# Nanobody design against a Terrabacteria group PDZ domain-containing protein

The target is a PDZ domain-containing protein from the Terrabacteria group, possibly one domain of it: MTSTLLTDRPGFTPMIARLVGMMTYTRETTLEAVQGWTPEELDLIPDGHANSAGMLLAHMAAVERIYQLISDGHPDPDSALEAHHWPGLNLGQQGRAEVRGRPLRHYLEELARVRAGTLELLAARDDAWLDEPLPFWGGTGNRHFMWFHVFEDEINHRGQLRLLRRHQPGLQGLGLTGAWLEPLADGRGVRCRMVHEGSPAEQAGLRGGDEIVAIDGVDVQAAYFHELRLGAAPGVSSTFTVRRDDGTQDVTVTRVARPG

Starting nanobody, numbered sequentially rather than by an antibody scheme: EVQLLESGGGEVQPGGSLRLSCAASGFTVSSAPISWYRQAPGKQREWVSVIYPDGKTSYAESVKGRFTISRDNAKNTLYLQMSSLRAEDTAVYYCARQSSVLSPDGEDSWGQGTLVTVKP

Structure prediction before any mutation:
Amino acid sequence: MTSTLLTDRPGFTPMIARLVGMMTYTRETTLEAVQGWTPEELDLIPDGHANSAGMLLAHMAAVERIYQLISDGHPDPDSALEAHHWPGLNLGQQGRAEVRGRPLRHYLEELARVRAGTLELLAARDDAWLDEPLPFWGGTGNRHFMWFHVFEDEINHRGQLRLLRRHQPGLQGLGLTGAWLEPLADGRGVRCRMVHEGSPAEQAGLRGGDEIVAIDGVDVQAAYFHELRLGAAPGVSSTFTVRRDDGTQDVTVTRVARPG
Amino acid sequence: EVQLLESGGGEVQPGGSLRLSCAASGFTVSSAPISWYRQAPGKQREWVSVIYPDGKTSYAESVKGRFTISRDNAKNTLYLQMSSLRAEDTAVYYCARQSSVLSPDGEDSWGQGTLVTVKP
């Protein structure tokens, strides 16, 4: 669960800690916007749109990656940027040609790999480094602004992802289980955080604290949480294999319609 | 000063071949992505191909299998080998050094262009 407290964090100086908190919340909500999307959904470019959801996810990784190079003072960031980031960085015809045909896991892995590098970089620096004035965009800026701009750009593109969702027939009219599912550590696996009183999940016997090891017979323990297609239409059932006592138990939950 | 100079254009029959060159100065051709673009009369400029610093290449679908981008680092020159040419390939061809969209000083650098005419 993503915290809404922007406060000190172990391993980071105070201002860097708050930037990390903002970036973490932004990323969680970005990934929620594309929860379990298929390659076809990720590749769609509807009339009047220039970029697919896959292109926007690749863009977010590429932007974050080049700002690692820029903020760390690399003398030639363009030359150092890995080739596979360029289609996402610039988008356009090149991005449309190259960023396609990939499952959501591909983008999640890239985002996670780049973010691990960001956290390593930021943990090795302090607030003085963050606030130091330096030449930027034809004027004076600092790394504080650069890292704000990285998640500001992601927030903007998250809005574009939400607009693209309206063009996805399989993501409209989803039913409710009444279970709040969340990742285990490191963004992987599935745990039921809680079930709403009177819900289909509660009635089927799903409980807060349950670790879910499989969904519809498919092992989810090593999966990124956000690659999982957890939504479906009212009346559709999912069978959750939960770890309890000395074994596992199947719990089948049938979705109901959302209120009004 | 970054400069790019295209050459090798001309007239060719359908099915023919041409090799375009792009001589660069003021930067090293392996230090940034360099692309070929083309613009037909009355049309918007379209991306054709790119070669990256690590040597990877990519192509627009309309030219894939018919065009090959390459470079010679010793001559600081980029090439576009075009084969199986069609009437719709008629355009002015430009090479361009790409820059990050995030750099205020990173405007793409463009050549003057070289005309390729594929006879109807």
């Amino acid at each position: 669960m993503t915290s809404t407290l922007l406060t000190d964090r172990p391993g980071f100086t105070p201002m860097i800690a708050r930037l990390v908190g903002m970036m973490t919340y932004t990323r969680e909500t970005t990934l929620e916007a594309v929860q379990g999307w298929t390659p076809e959904e990720l590749d769609l470019i509807p009339d009047g749109h220039a970029n697919s959801a896959g292109m926007l996810l690749a863009h977010m990784a590429a932007v974050e990656r080049i700002y690692q190079l820029i903020s760390d003072g690399h003398p030639d960031p363009d030359s150092a940027l890995e080739a596979h980031h360029w289609p996402g960085l610039n988008l356009g015809q090149q991005g449309r040609a190259e960023v396609r045909g990939r499952p959501l896991r591909h983008y999640l892995e890239e985002l996670a790999r780049v973010r691990a590098g960001t956290l390593e970089l930021l943990a090795a620096r302090d607030d003085a480094w963050l606030d130091e004035p330096l030449p930027f965009w034809g004027g004076t800026g600092n790394r504080h602004f650069m890292w704000f701009h990285v998640f500001e750009d992601e927030i903007n593109h998250r809005g574009q992802l939400r607009l693209l969702r309206r063009h996805q027939p399989g993501l409209q009219g989803l039913g409710l289980t009444g279970a709040w599912l969340e990742p285990l550590a490191d963004g992987r696996g599935v745990r039921c955080r809680m079930v709403h009183e009177g819900s289909p999940a509660e009635q089927a016997g799903l409980r807060g604290g349950d670790e879910i090891v499989a969904i519809d017979g498919v092992d989810v323990q090593a999966a990124y949480f956000h690659e999982l297609r957890l939504g479906a239409a009212p009346g559709v059932s999912s069978t959750f294999t939960v770890r309890r006592d000395d074994g596992t138990q199947d719990v089948t939950v049938t979705r109901v319609a959302r209120p009004g | 000063e970054v400069q790019l100079l295209e050459s090798g254009g001309g007239e060719v029959q359908p099915g023919g071949s041409l090799r375009l060159s792009c001589a660069a100065s003021g930067f090293t051709v392996s230090s940034a992505p360099i692309s070929w673009y083309r613009q037909a009369p009355g049309k918007q400029r379209e991306w054709v191909s790119v070669i990256y610093p690590d040597g990877k290449t990519s192509y627009a679908e309309s030219v894939k299998g018919r065009f090959t981008i390459s470079r010679d680092n010793a001559k600081n020159t980029l090439y576009l080998q075009m084969s199986s040419l069609r009437a719709e390939d008629t355009a002015v061809y430009y090479c361009a050094r790409q820059s990050s969209v995030l750099s205020p000083d990173g405007e793409d650098s463009w050549g003057q262009g070289t005309l390729v005419t594929v006879k109807p």

Every structure and binding outcome here comes from computation, not measurement.

Trial 1. After S31N/S58Y/S99L/P104R, the binder is predicted to show a large loss in affinity relative to the starting design, which remains the incumbent. In the incumbent, S58 in CDR2 hydrogen-bonds to target E98, P104 in CDR3 rests on target W137, and S31 and S99 only graze the target. The variant cannot be placed reliably, so its contacts are unknown. Tyrosine may be too long to replace the serine's bond, but any of the substitutions could be responsible.

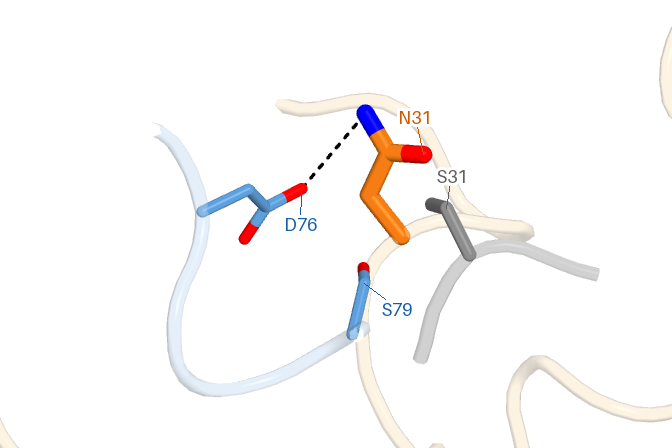
S31N near target D76 and S79, with the old side chain in gray, the new one in orange and target residues in blue. The close-ups each come from a single predicted structure, whose polar contacts are dashed; the discussion ignores those that don't recur across predictions.

Trial 2. Variant P33A/P53I/S58R/S100T has sharply decreased predicted affinity relative to the incumbent and is set aside. Beforehand, P33 in CDR1 lies against target W86, the S100 backbone bonds to target D78, and P53 has no stable contact. No dependable pose emerges afterward. Alanine offers the tryptophan less surface than proline does, and arginine at 58, although opposite in charge to target E98, may not fit where serine does.

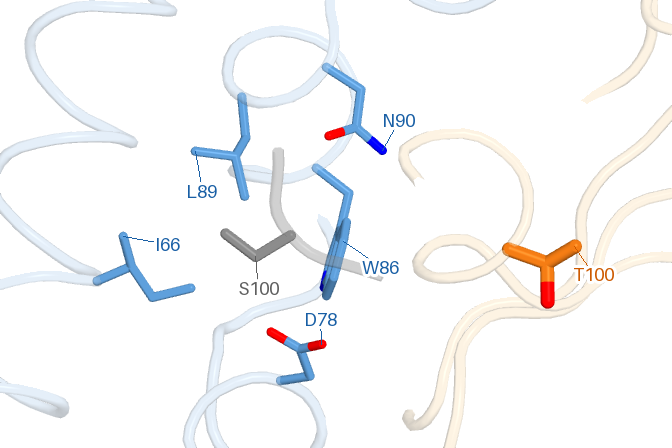
S100T laid onto the earlier design's pose, with target D78, W86 and N90.

Trial 3. With P53A/S99I/S100D/L102G, modelled binding drops steeply, and the incumbent stays. Its L102 side chain sits against target Y67, while that residue's backbone bonds to target W137. The variant's placement is uncertain, but chemistry suggests two liabilities: glycine removes a hydrophobic side chain, and aspartate at 100 brings negative charge toward target D78.

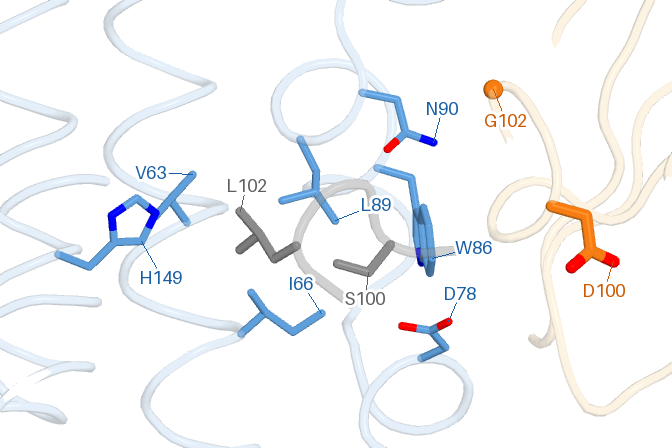
L102G and S100D laid onto the earlier design's pose, with target V63, I66, D78 and W86.

Trial 4. After V50H/P53Y/S58Y/Q98T, the binder is expected to lose much of the incumbent's affinity, so nothing is kept. The incumbent's Q98 and S58 hydrogen-bond to target Q94 and E98, respectively, and V50 brushes both. The model finds no convincing arrangement for the variant. Threonine may be too short to reach target Q94, and the added rings may crowd CDR2.

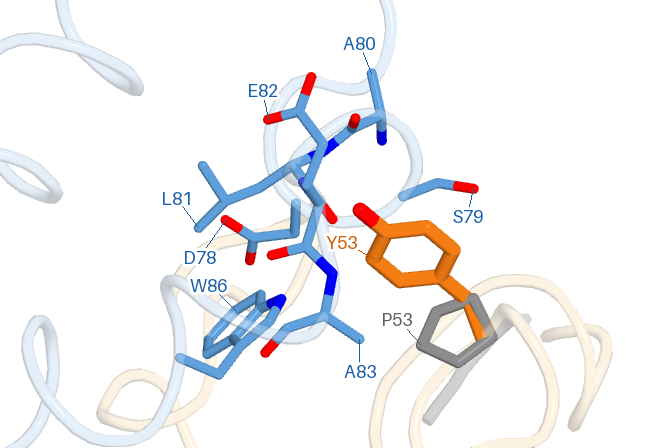
P53Y laid onto the earlier design's pose, with target S79, A83 and W86.

Trial 5. Variant S31D/Y52D/P53A/P104E has greatly decreased computed affinity, leaving the incumbent in place. The original Y52 lies against target A83, W86 and P87 and hydrogen-bonds to target Q94 and E98, roles that a short aspartate is unlikely to combine. The new contacts are unresolved, but the added acidic side chains may also be repelled by target D78 and E98.

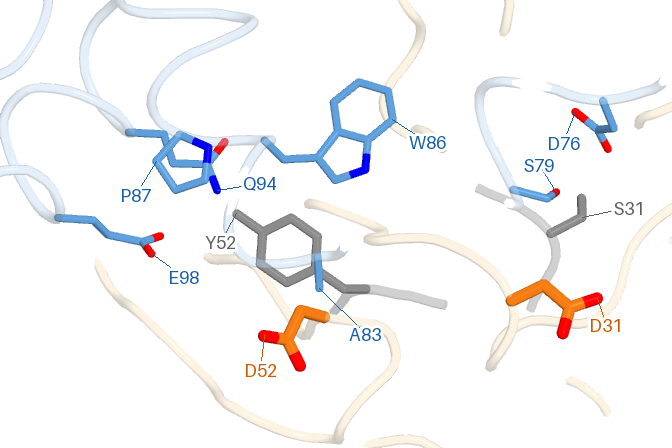
Y52D and S31D with target D76, S79, W86, Q94 and E98.

Trial 6. With S31H/Y52F/K56M/L102M, predicted binding falls far below that of the incumbent, which is retained. Phenylalanine keeps the ring of Y52 but lacks the hydroxyl for bonding to target Q94 and E98. Methionine replaces the leucine beside target Y67 with a more flexible chain, while K56 has no steady contact to lose. The missing hydroxyl is a plausible cause, though there is no trustworthy pose to confirm it.

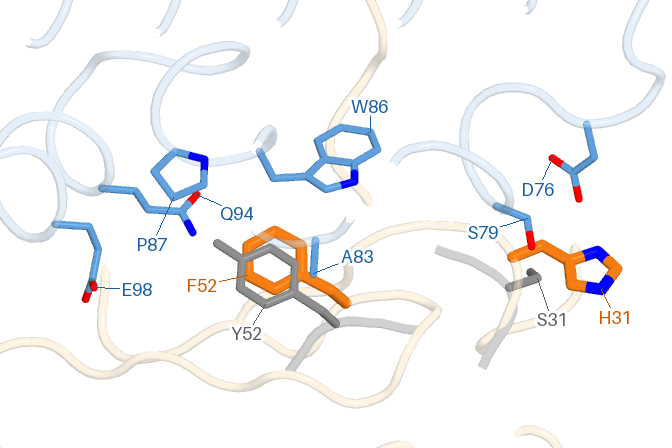
Y52F and S31H with target S79, A83, W86, Q94 and E98.

Trial 7. After P53T/S100H, the binder shows a predicted loss in affinity, and the incumbent stands. P53 has no consistent partner, and S100 bonds to target D78 through its backbone, which histidine could in principle also do. The variant has no reliable pose, and the old contacts do not explain the loss.

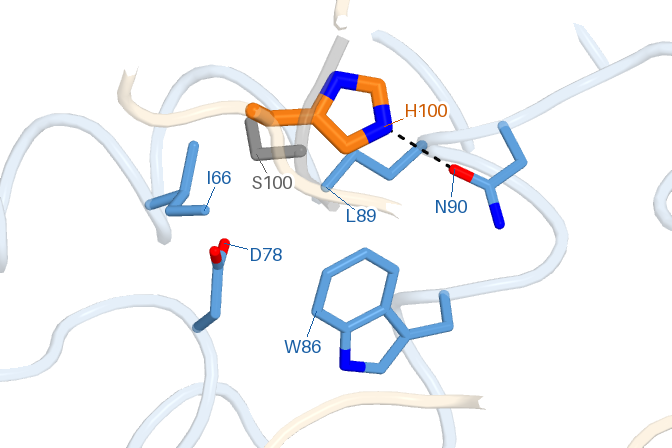
S100H with target D78, W86, L89 and N90.

Trial 8. Variant V101H/P104R has increased predicted affinity and becomes the incumbent, carrying both substitutions forward. Histidine at 101 only skims target N90, as valine does, and arginine at 104 touches target W137 more lightly than proline does. These contacts do not account for the gain. Removing proline may free the CDR3 backbone, or positive charge may suit a site with several acidic residues. P104R also appears in trial 1, so it does not ensure a gain in every combination.

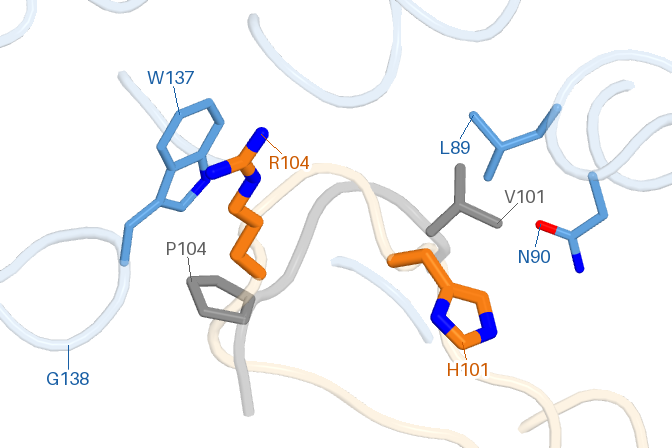
P104R and V101H with target L89, N90, W137 and G138.

Trial 9. With Q98R/S99G/H101V/D108N, modelled binding rises, and this variant becomes the incumbent, keeping R104 while returning to valine at 101. The binder shifts on the target. Position 98 trades its hydrogen bond to target Q94 for one to target N90, and the long arginine lies against target W86. V101, peripheral in the starting design, now nestles among target I66, P77, D78 and W86 and bonds through its backbone to that aspartate. G99 only grazes target D78, and N108, like the aspartate it replaces, has no steady contact. In CDR2, P53 now meets target S79 and K56 meets target A83. S58 exchanges packing against target E98 for a renewed hydrogen bond to it, while Y52 loses its contact with target P87 and its bond to target E98. Glycine may let CDR3 bend so that valine reaches a largely hydrophobic patch, but no substitution is tested alone.

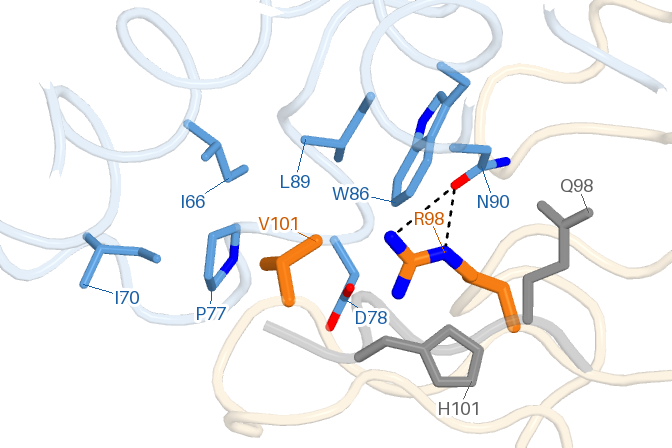
H101V and Q98R, with the old binder laid onto the new pose, beside target I66, P77, D78, W86 and N90.

Trial 10. After Y52F/S58T, the binder shows a large predicted loss in affinity relative to the incumbent, and neither substitution is kept. F52 still rests on target A83 and W86 but loses the hydrogen bond to target Q94. T58 presses against target E98 without the bond that serine makes, despite having its own hydroxyl. Packing thus survives while the polar links disappear, which suggests that at least one of these bonds matters greatly.

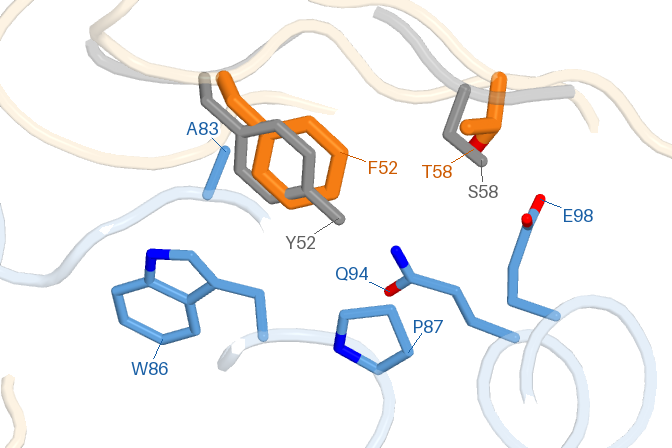
Y52F and S58T with target A83, W86, Q94 and E98.

Trial 11. Variant L102Y/R104T has much lower computed affinity than the incumbent and is dropped. In the incumbent's shifted pose, L102 contacts target I70 and P77, and R104 lies against target W137. The variant cannot be positioned with confidence. Tyrosine may be too bulky for the leucine's nonpolar site, and threonine may be too short to cover the tryptophan.

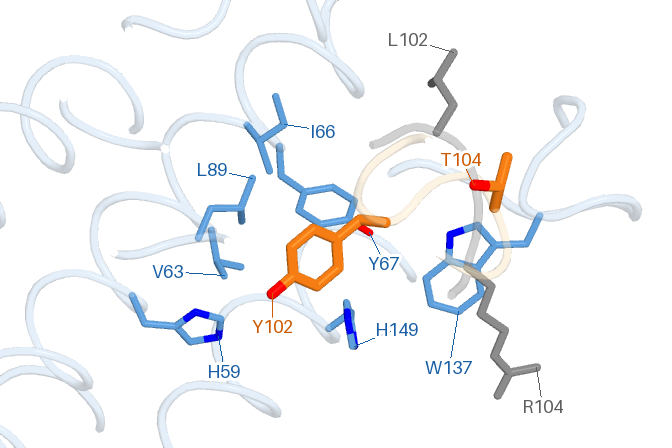
L102Y and R104T laid onto the earlier design's pose, with target I66, Y67, W137 and H149.

Trial 12. With S31T/P33A/P53V/V101I, predicted binding drops sharply, so the incumbent is unchanged. Its S31 is peripheral, but P33 touches target W86, P53 touches target S79, and V101 sits in the patch around target I66. The variant yields no dependable contacts. Isoleucine's extra carbon may overfill that patch, or losing the prolines may loosen CDR1 and CDR2.

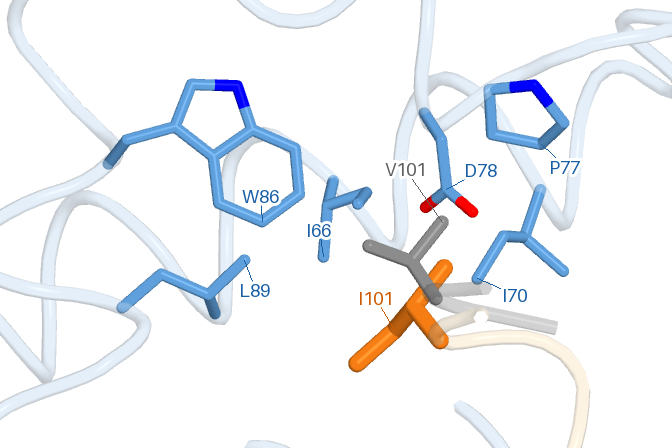
V101I with target I66, I70, P77, D78 and W86.

Trial 13. After Y52R/P53H/Y59K/V101E, the binder is expected to have far less affinity than the incumbent, which carries on. Y59 only brushes target E98, whereas Y52, P53 and V101 all pack against the target. With no credible new pose, the cause is an inference: glutamate at 101 would bury a charge among hydrophobic residues and beside target D78, and arginine at 52 removes the aromatic ring from target A83 and W86.

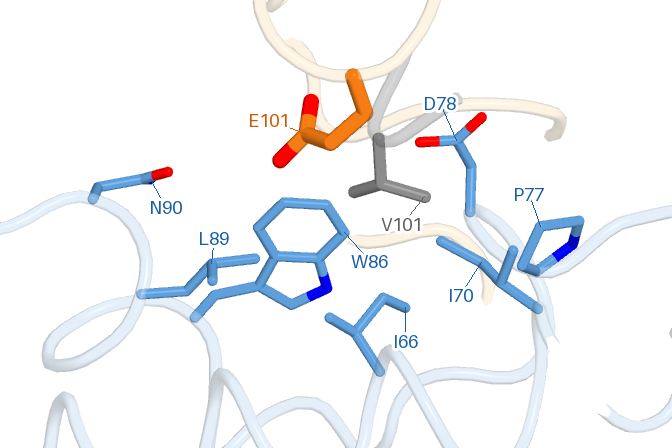
V101E laid onto the earlier design's pose, with target I66, P77, D78 and W86.

Trial 14. Variant Y52L/D54I/R98L/S103I has greatly decreased predicted affinity and does not replace the incumbent. D54 and S103 make only glancing contact with target A83 and W137, respectively. Leucine side chains cannot reproduce the hydrogen bonds from Y52 to target Q94 or from R98 to target N90. The variant's pose is unresolved, but extra hydrophobic surface seems a poor exchange for residues that both pack and bond.

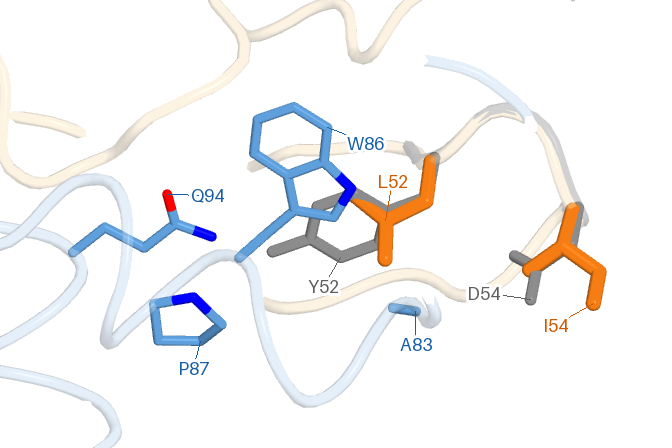
Y52L and D54I laid onto the earlier design's pose, with target A83, W86, P87 and Q94.

The best design overall comes from trial 9 and differs from the start by Q98R/S99G/P104R/D108N, all in CDR3. It is predicted to bind far better than the starting design, with moderate confidence in the modelled interface.

Final sequence: EVQLLESGGGEVQPGGSLRLSCAASGFTVSSAPISWYRQAPGKQREWVSVIYPDGKTSYAESVKGRFTISRDNAKNTLYLQMSSLRAEDTAVYYCARRGSVLSRDGENSWGQGTLVTVKP

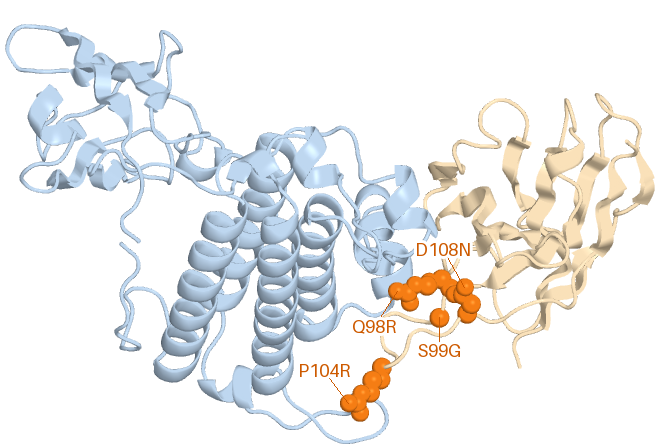
The whole final complex, with the target in pale blue, the binder in pale orange and side chains that differ from the start as orange spheres.

The predictions favor a binder that surrounds target W86 and hydrogen-bonds to the polar residues nearby. Proline at 33, tyrosine at 52, arginine at 98 and valine at 101 all meet that tryptophan. In CDR3, the favored design has a compact hydrophobic side chain at 101 for target I66 and P77, leucine at 102 for target I70 and P77, and a long arginine at 104 for target W137. Glycine at 99 may help the loop adopt this shape.

On the polar side, the predictions favor tyrosine at 52 for target Q94, a small serine at 58 for target E98, and arginine at 98 for target N90. S100 and the V101 backbone bond to target D78, while framework R45 and W47 make backbone bonds to target Q93. The predictions disfavor combinations that remove the hydroxyl at 52, enlarge 58, replace P33, P53 or L102, or put acidic side chains near target D78 and E98. Because every trial changes several residues together, each single-position preference remains an inference.